# Side-chain replacements in a minibinder against an acyl dehydratase

The target was an acyl dehydratase from Actinomycetes.

Target sequence: MRRLGHPADLTALVGTELGVSRWRTVDQDAVDRFAALTGDRQWLHVDPERAATGPFGRPVAHGFLVISLVPAMLDEVIEVAGVDHTLNKGVDRIRIVAPVPVGSRVRARFDLPSARVRPLGYVEAVFEASVQVEGVADPVLRVAVTYLYRVVEAAGPAKPLPLR

Starting binder sequence: SKYDIPAVYDDYREYAEDVEFLFRVGVLSRSEALSILSEKIAVVDEVYRTVDDSDLEGKRILRALRRLIAAAYERVRNAQ

Co-folded model of the target and the binder:
Amino acid sequence: MRRLGHPADLTALVGTELGVSRWRTVDQDAVDRFAALTGDRQWLHVDPERAATGPFGRPVAHGFLVISLVPAMLDEVIEVAGVDHTLNKGVDRIRIVAPVPVGSRVRARFDLPSARVRPLGYVEAVFEASVQVEGVADPVLRVAVTYLYRVVEAAGPAKPLPLR
Amino acid sequence: SKYDIPAVYDDYREYAEDVEFLFRVGVLSRSEALSILSEKIAVVDEVYRTVDDSDLEGKRILRALRRLIAAAYERVRNAQ
């Protein structure tokens, strides 16, 4: 776990690996609840008997369920103090490469390709997640998540106009 | 002009982008966003007045910036 005292401290970590989350199980109950919540009840996810004879030989988690786990996995890797709130600005460059079978354990490795101080008391950070299934060498999913961290007590003096 | 005009362009483009984003996600009210964008337009106009008549590139950059911020202003004003 990396612990930063201020969101701007992320700028010093650009270009580094931040860490790796814990393993977590994606079980059928989680998949069934996600299906009910979202309405995506495709048999590949929620019908184990039919999935057993399908293209993967077992039920698989929704790709979007795996993506939805990324924020919680990121929280296991880095904690940023001095934050009033965090906004999800974007989710980009999603690549789903292989299935996540129901019952698998997953974890994510996080890299920090970008962090910048932005106007109005925000720091923008792009986290790149590589999701791994236990026992599978290559990541099964990659995604970039962009956060805006609002700094506590953001009312500093206005930035002066750039001079020659 | 005493200002680094390309740098002013980059800074104020980012301001306008962030103001519009914060408005759309509900952090800034419409009136707060419009107020900030109006202020930035007024500052661009002040910077423009410092640019020598012979500096055609500096004037072109500032006119492009003003149009960009004005477009953001209109998108915020007209948003549902």
């Amino acid at each position: 776990m990396r612990r930063l005292g201020h969101p701007a401290d992320l700028t010093a970590l650009v270009g580094t690996e931040l860490g790796v989350s814990r393993w977590r199980t994606v079980d059928q109950d989680a998949v069934d609840r996600f299906a009910a919540l979202t309405g995506d009840r495709q048999w590949l996810h929620v019908d184990p008997e039919r999935a057993a004879t399908g293209p993967f030989g077992r039920p698989v988690a929704h790709g979007f369920l795996v993506i939805s786990l990324v924020p919680a996995m990121l929280d296991e890797v880095i904690e940023v103090a001095g934050v009033d709130h965090t906004l999800n600005k974007g989710v980009d460059r999603i690549r789903i490469v292989a299935p996540v079978p129901v019952g698998s354990r997953v974890r994510a490795r996080f890299d920090l390709p970008s962090a910048r101080v932005r106007p109005l008391g925000y720091v923008e950070a792009v986290f790149e997640a590589s999701v791994q299934v236990e026992g599978v060498a290559d990541p099964v999913l990659r995604v970039a998540v962009t956060y805006l961290y609002r700094v506590v007590e953001a009312a500093g003096p206005a930035k002066p106009l750039p001079l020659r | 002009s005493k200002y680094d005009i390309p740098a002013v362009y980059d800074d104020y483009r980012e301001y306008a982008e962030d103001v519009e984003f914060l408005f759309r996600v509900g952090v800034l009210s419409r009136s707060e966003a419009l107020s900030i964008l109006s202020e930035k337009i007024a500052v661009v106009d002040e910077v423009y007045r410092t640019v020598d008549d012979s500096d055609l590139e500096g004037k072109r950059i500032l006119r492009a910036l003003r149009r960009l911020i004005a477009a953001a202003y209109e998108r915020v004003r007209n948003a549902q």

All structures and binding effects described here were computed, and none was measured at the bench.

## The binder's N-terminal loop and first helix

D4E, in the binder's opening loop, was predicted to be harmful. Asp4 had made a backbone hydrogen bond with target Pro162 and rested against Pro162 and Arg164, whereas the variant could not be placed reliably. Glutamate keeps the charge, so its extra length was the likely problem.

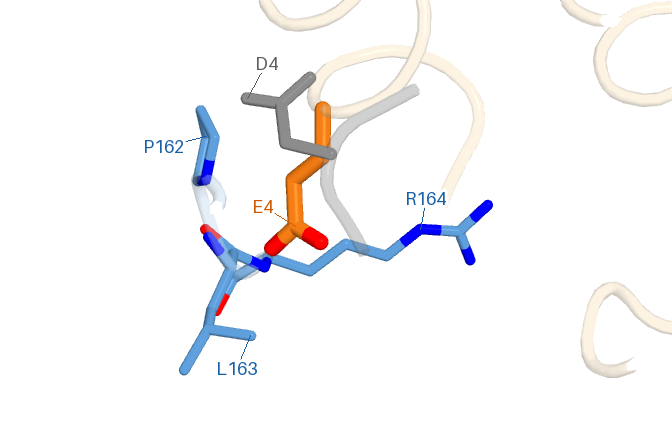
D4E overlaid on the earlier pose, with the old side chain gray, the new one orange, and target Pro162, Leu163 and Arg164 blue. Here and below, any dashes link polar atoms that lie close in one sampled model; some don't hold up in repeat predictions, and the text doesn't count them.

F21Y with S35E was predicted to bind better and became the incumbent, the design to beat. On helix 1, Tyr21 lay against target Lys89 and Leu148, as phenylalanine had, while binder Glu14 and Asp18 gained contact with target Pro119. Position 35, on helix 2, made no lasting contact in either form. Tyrosine was the more obvious contributor, but the pair did not separate the two effects.

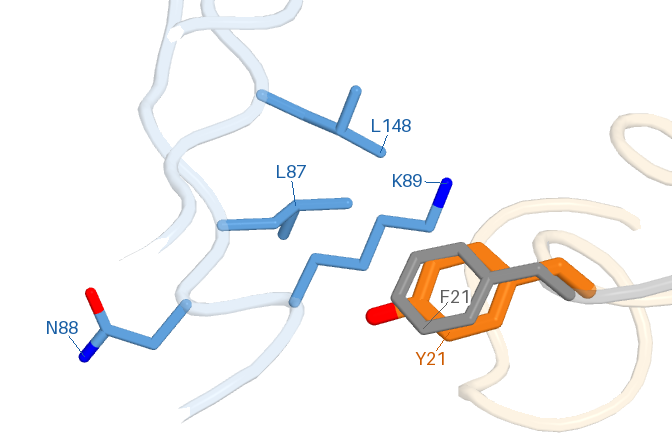
F21Y beside target Leu87, Asn88, Lys89 and Leu148.

V8Y, on helix 1, was predicted to diminish binding sharply. Val8 had nestled against target Leu161 and Pro162, and with tyrosine no dependable binding mode emerged. A large ring probably could not fit where the compact valine had sat.

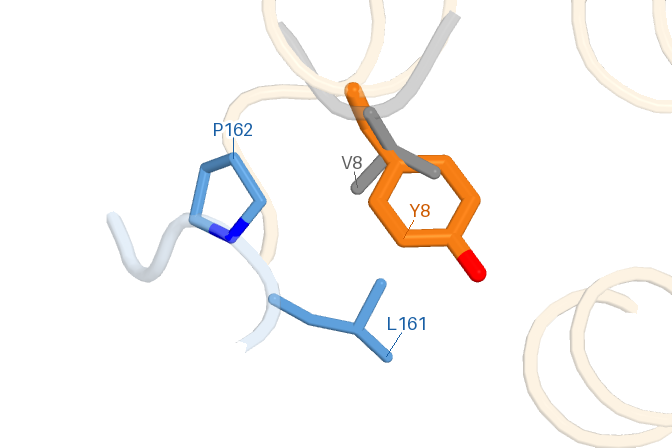
V8Y superimposed on the earlier pose, near target Leu161 and Pro162.

D11Y was predicted to be harmless but offered no gain, so it was not kept. The salt bridge from Asp11 to target Lys159 gave way to tyrosine packing against the same lysine. Binder Val8 lost contact with target Leu161, and binder Asp18 with target Pro119. The new packing may have roughly offset those losses.

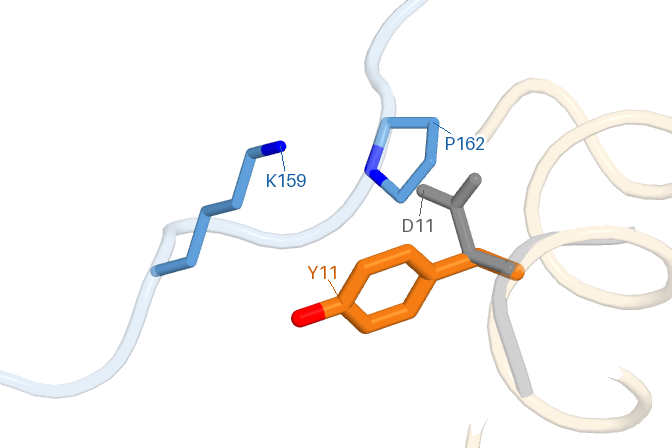
D11Y with target Lys159 and Pro162.

## Contacts with the target's strands and C-terminal tail

K2R with L22I was far inferior by the score. Binder Lys2 had touched target Leu163 and shared a backbone hydrogen bond with Arg164, while binder Leu22 had leaned on target Leu120 and Tyr122. Both replacements look conservative, yet the variant had no trustworthy placement. Isoleucine branches closer to the backbone and may have fitted helix 1 poorly, though either change could have been responsible.

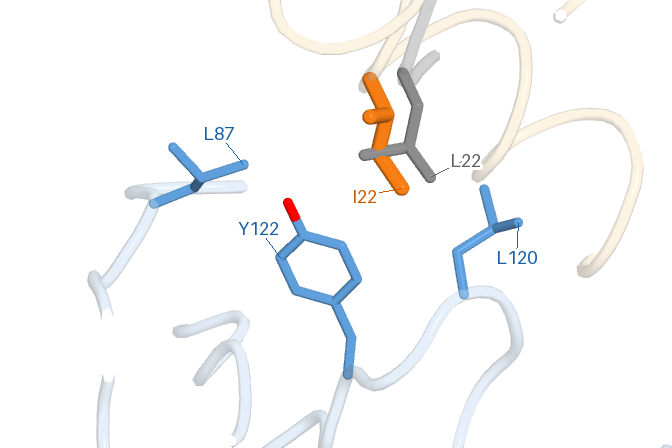
L22I among target Leu87, Leu120 and Tyr122.

K2E with Y21F was predicted to bind much worse. It reversed a charge beside target Leu163 and removed the hydroxyl from the ring facing target Lys89 and Leu148. The modelled complex was too uncertain to show which contact had suffered.

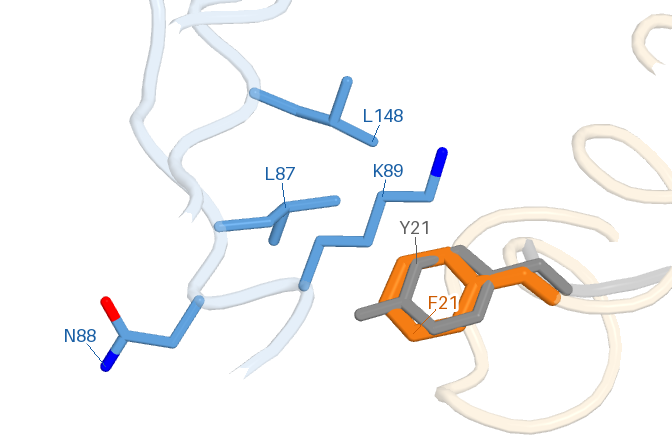
Y21F next to target Leu87, Asn88, Lys89 and Leu148.

Y21W was predicted to diminish binding. Tryptophan kept the contacts with target Lys89 and Leu148 and also reached Leu87, but binder Glu14 lost its contact with target Pro119. The bulkier ring may have nudged the helix, gaining surface locally at a cost further along.

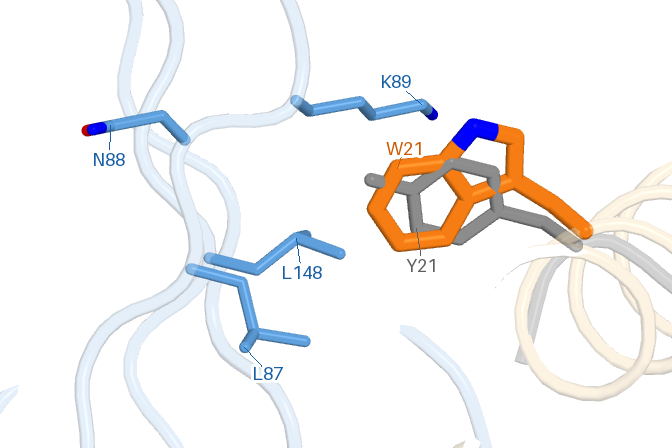
Y21W facing target Leu87, Asn88, Lys89 and Leu148.

D18E with Y21S was predicted to be very harmful. Binder Asp18 had formed a salt bridge with target Arg118 and touched Pro119, and binder Tyr21 had covered target Lys89 and Leu148. No reliable arrangement was found for the variant. Serine is probably too small to stand in for a ring, although the longer acid may also have hurt.

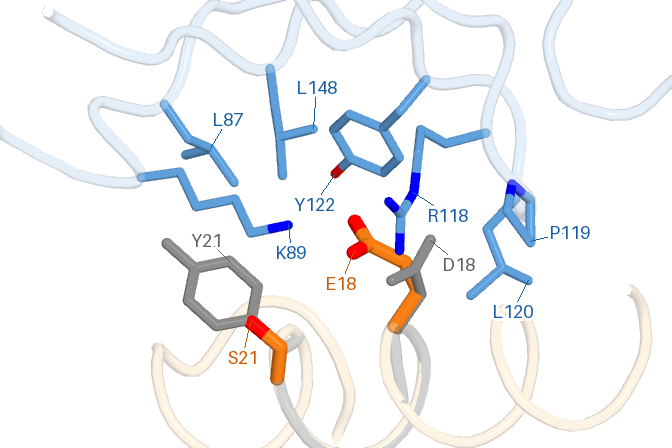
D18E and Y21S overlaid on the earlier pose, with target residues including Lys89, Arg118, Pro119 and Leu148.

K2E with D11Y was about level with the incumbent by the score and was not carried forward. Glu2 kept the backbone hydrogen bond to target Arg164 but no longer touched Leu163. Tyr11 found no consistent partner in place of the salt bridge to target Lys159, and binder Val8 lost target Leu161. Since K2E was tolerated here, Y21F became the likelier cause of the earlier drop with K2E and Y21F.

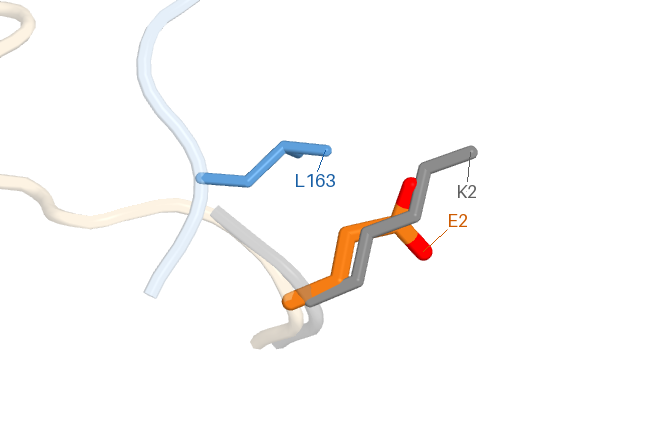
K2E alongside target Leu163.

## Around target Arg118 to Tyr122, and the Leu161 patch

L28F, in the loop after the binder's first helix, was predicted to leave binding about unchanged. Leucine had only grazed target Leu120, whereas phenylalanine settled against it. The added contact brought no clear benefit, and Leu28 stayed.

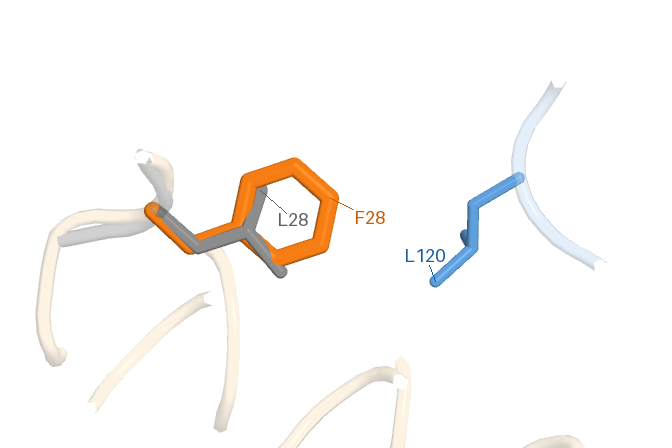
L28F near target Leu120.

Y3I with L28H was predicted to bind far worse. Binder Tyr3 had spanned target Leu161 and Leu163, with a backbone hydrogen bond to Arg164, while binder Leu28 had hardly reached target Leu120. The variant's position on the target was uncertain. Losing the ring that covered both leucines seemed the more plausible cause, but neither replacement was tested alone.

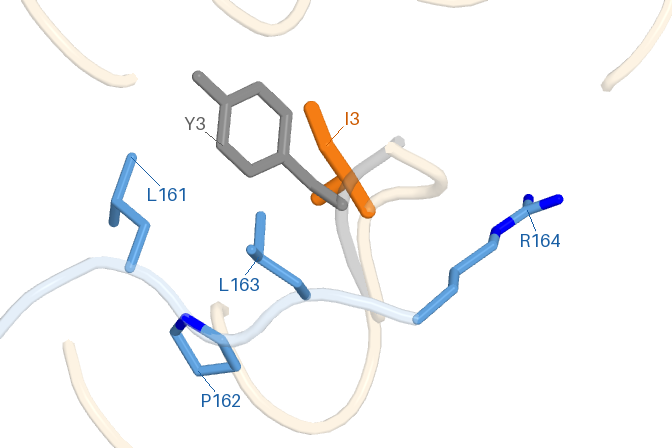
Y3I placed on the earlier pose, with target Leu161 through Arg164.

D18M was predicted to boost binding and became the incumbent. Methionine gave up the salt bridge to target Arg118 and instead lay along that arginine, kept contact with Pro119, and reached Tyr122 and Leu148. Binder Glu14 stopped packing against target Arg118, and binder Asp55 lost its salt bridge to target Arg164. Evidently those losses were affordable, probably because a flexible, nonpolar side chain suited this largely hydrophobic patch better than a short acid.

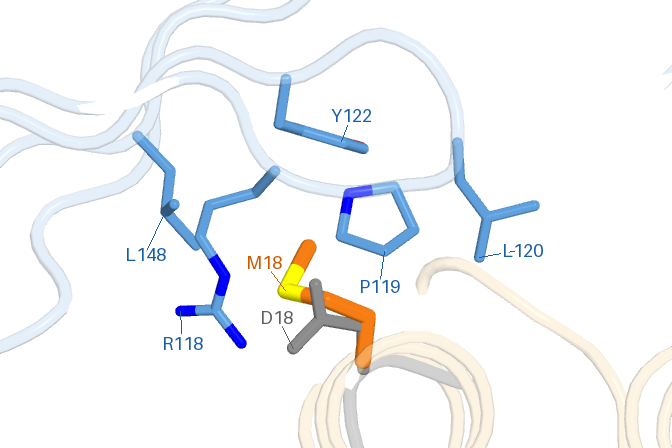
D18M among target Arg118, Pro119, Leu120, Tyr122 and Leu148.

V8I with Y12L was inferior by the score. Binder Val8 and Tyr12 had both pressed on target Leu161, with Val8 also meeting Pro162. Afterwards Ile8 only brushed Pro162, and Leu12 had no persistent contact. The binder's opening loop loosened too: Lys2 lost target Leu163, and Asp4 lost both its hydrogen bond and its packing with target Pro162. This suggested that helix and loop held the target's tail cooperatively, and that shape mattered as well as hydrophobicity.

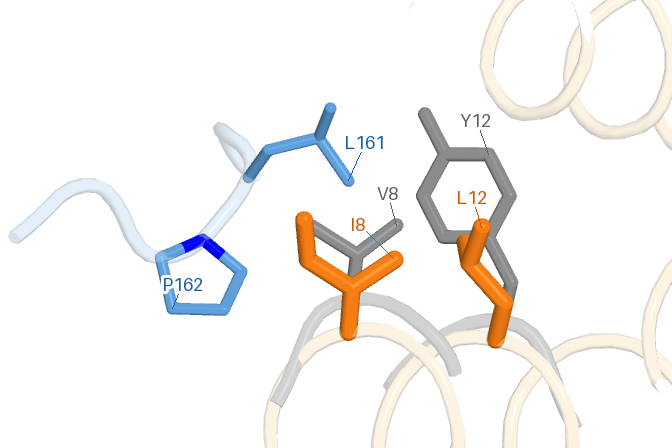
V8I and Y12L beside target Leu161 and Pro162.

## The target-facing sides of helices 1 and 2

V19A, on helix 1, was predicted to be helpful and was carried into the incumbent. Valine and alanine alike only skimmed target Leu120, so direct contact did not explain the gain. Elsewhere, binder Ile36 came to rest on that leucine, and binder Asp55 regained its salt bridge to target Arg164. The smaller, helix-favoring alanine may have let the helices settle more favorably.

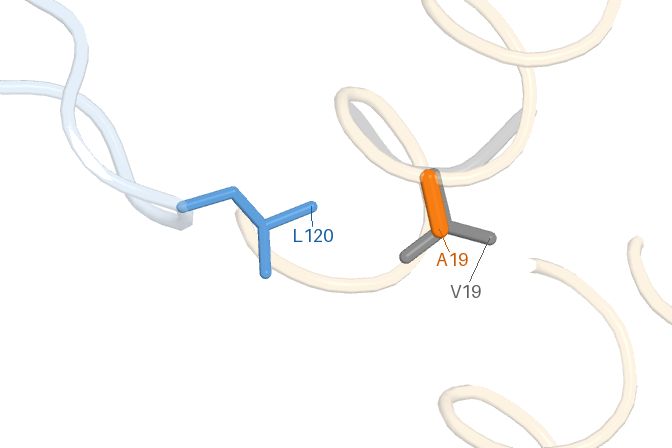
V19A next to target Leu120.

D4M with E14W was predicted to diminish binding severely. Binder Asp4 had held target Pro162 and Arg164, while binder Glu14 had formed salt bridges with target Arg116 and Arg118 and touched Pro119. The variant yielded no convincing complex. Removing two acids near arginines plausibly cost electrostatic attraction, though the share of each was unknown.

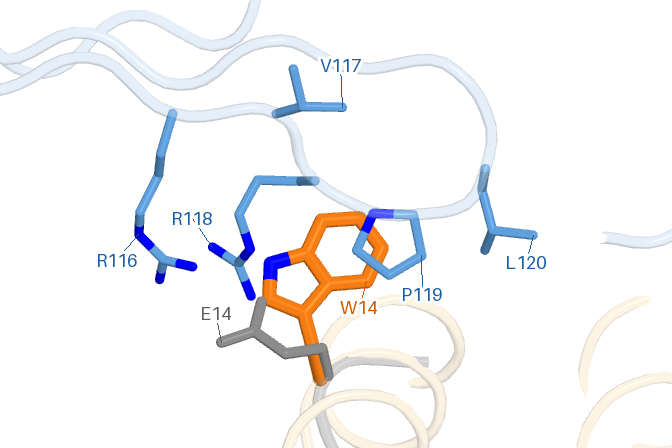
E14W overlaid on the earlier pose, with target Arg116 through Leu120.

Y21R was far inferior to the incumbent by the score. Tyrosine had rested on target Lys89 and Leu148, and with arginine the binder could not be positioned with confidence. The replacement removed an aromatic face and put a positive charge near a lysine, both likely to be unfavorable.

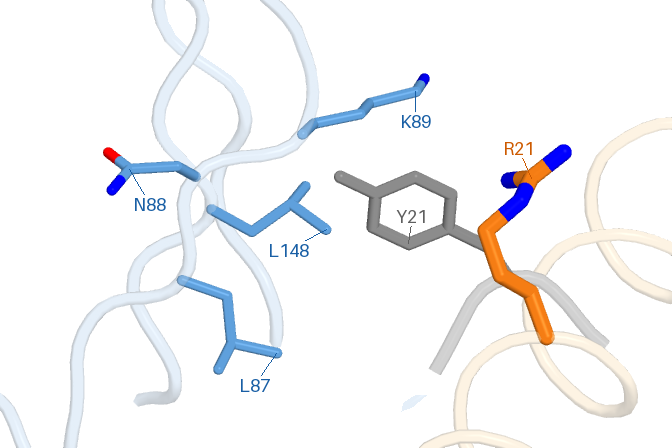
Y21R with target Leu87, Asn88, Lys89 and Leu148.

I36T with V43F, both on helix 2, was predicted to bind much worse. Ile36 had sat against target Leu120, which Thr36 scarcely reached. Val43 had met target Leu161, whereas Phe43 kept no stable contact. The binder shifted: its Lys2 lost target Leu163 and Arg164, and its Tyr3 lost target Leu161. A smaller polar residue at one site, extra bulk at the other, or both could have unseated it.

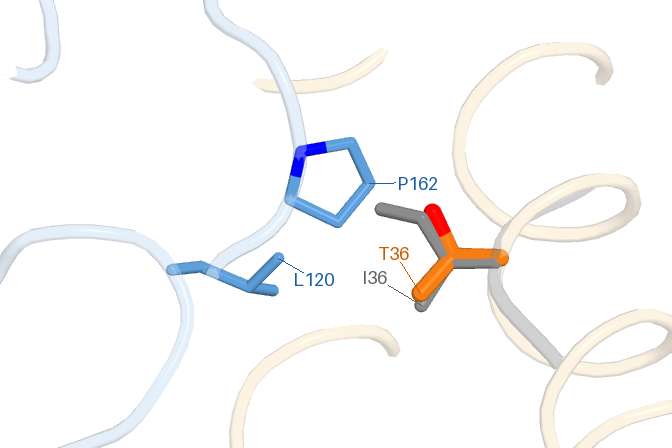
I36T near target Leu120 and Pro162, with the old binder superimposed on the new pose.

## The whole interface

The best design carried D18M, V19A, F21Y and S35E. It was predicted to bind far better than the starting design, and its interface was modelled with confidence.

Final binder sequence: SKYDIPAVYDDYREYAEMAEYLFRVGVLSRSEALEILSEKIAVVDEVYRTVDDSDLEGKRILRALRRLIAAAYERVRNAQ

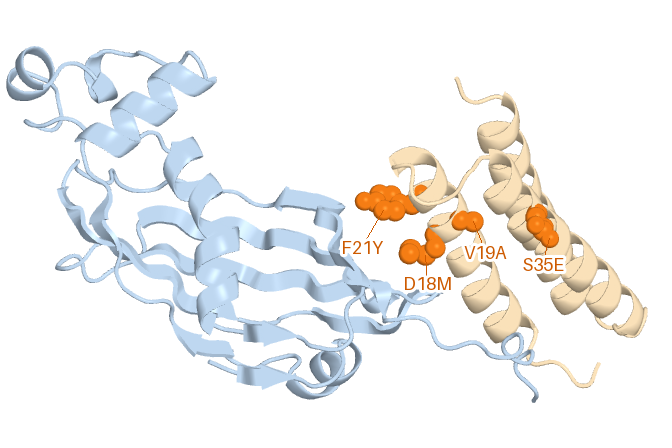
The final complex, with the target pale blue, the binder pale orange, and side chains that differ from the start as orange spheres.

The predictions favored a binder that held two regions of the target. Along the tail from Leu161 to Arg164, they favored backbone hydrogen bonds from the binder's first four residues, supported by aromatic Tyr3 and Tyr12, a short acid at position 4, and compact valines at 8 and 43. Of these, only positions 4 and 8 were tested alone.

On the target's strands and the Leu120 loop, they favored a flexible hydrophobe at binder position 18, a small residue at 19, and tyrosine at 21. Binder Leu22 and Ile36 covered target Leu120, while binder Glu14 and Glu17 paired with the neighboring target arginines. Binder positions 2, 11 and 28 each tolerated at least one replacement without clear gain.

The predictions argued against lengthening binder Asp4, putting a large ring at position 8, or using tryptophan or arginine at 21. Extra contact alone did not ensure better predicted binding: the size and chemistry of each side chain also had to suit its site.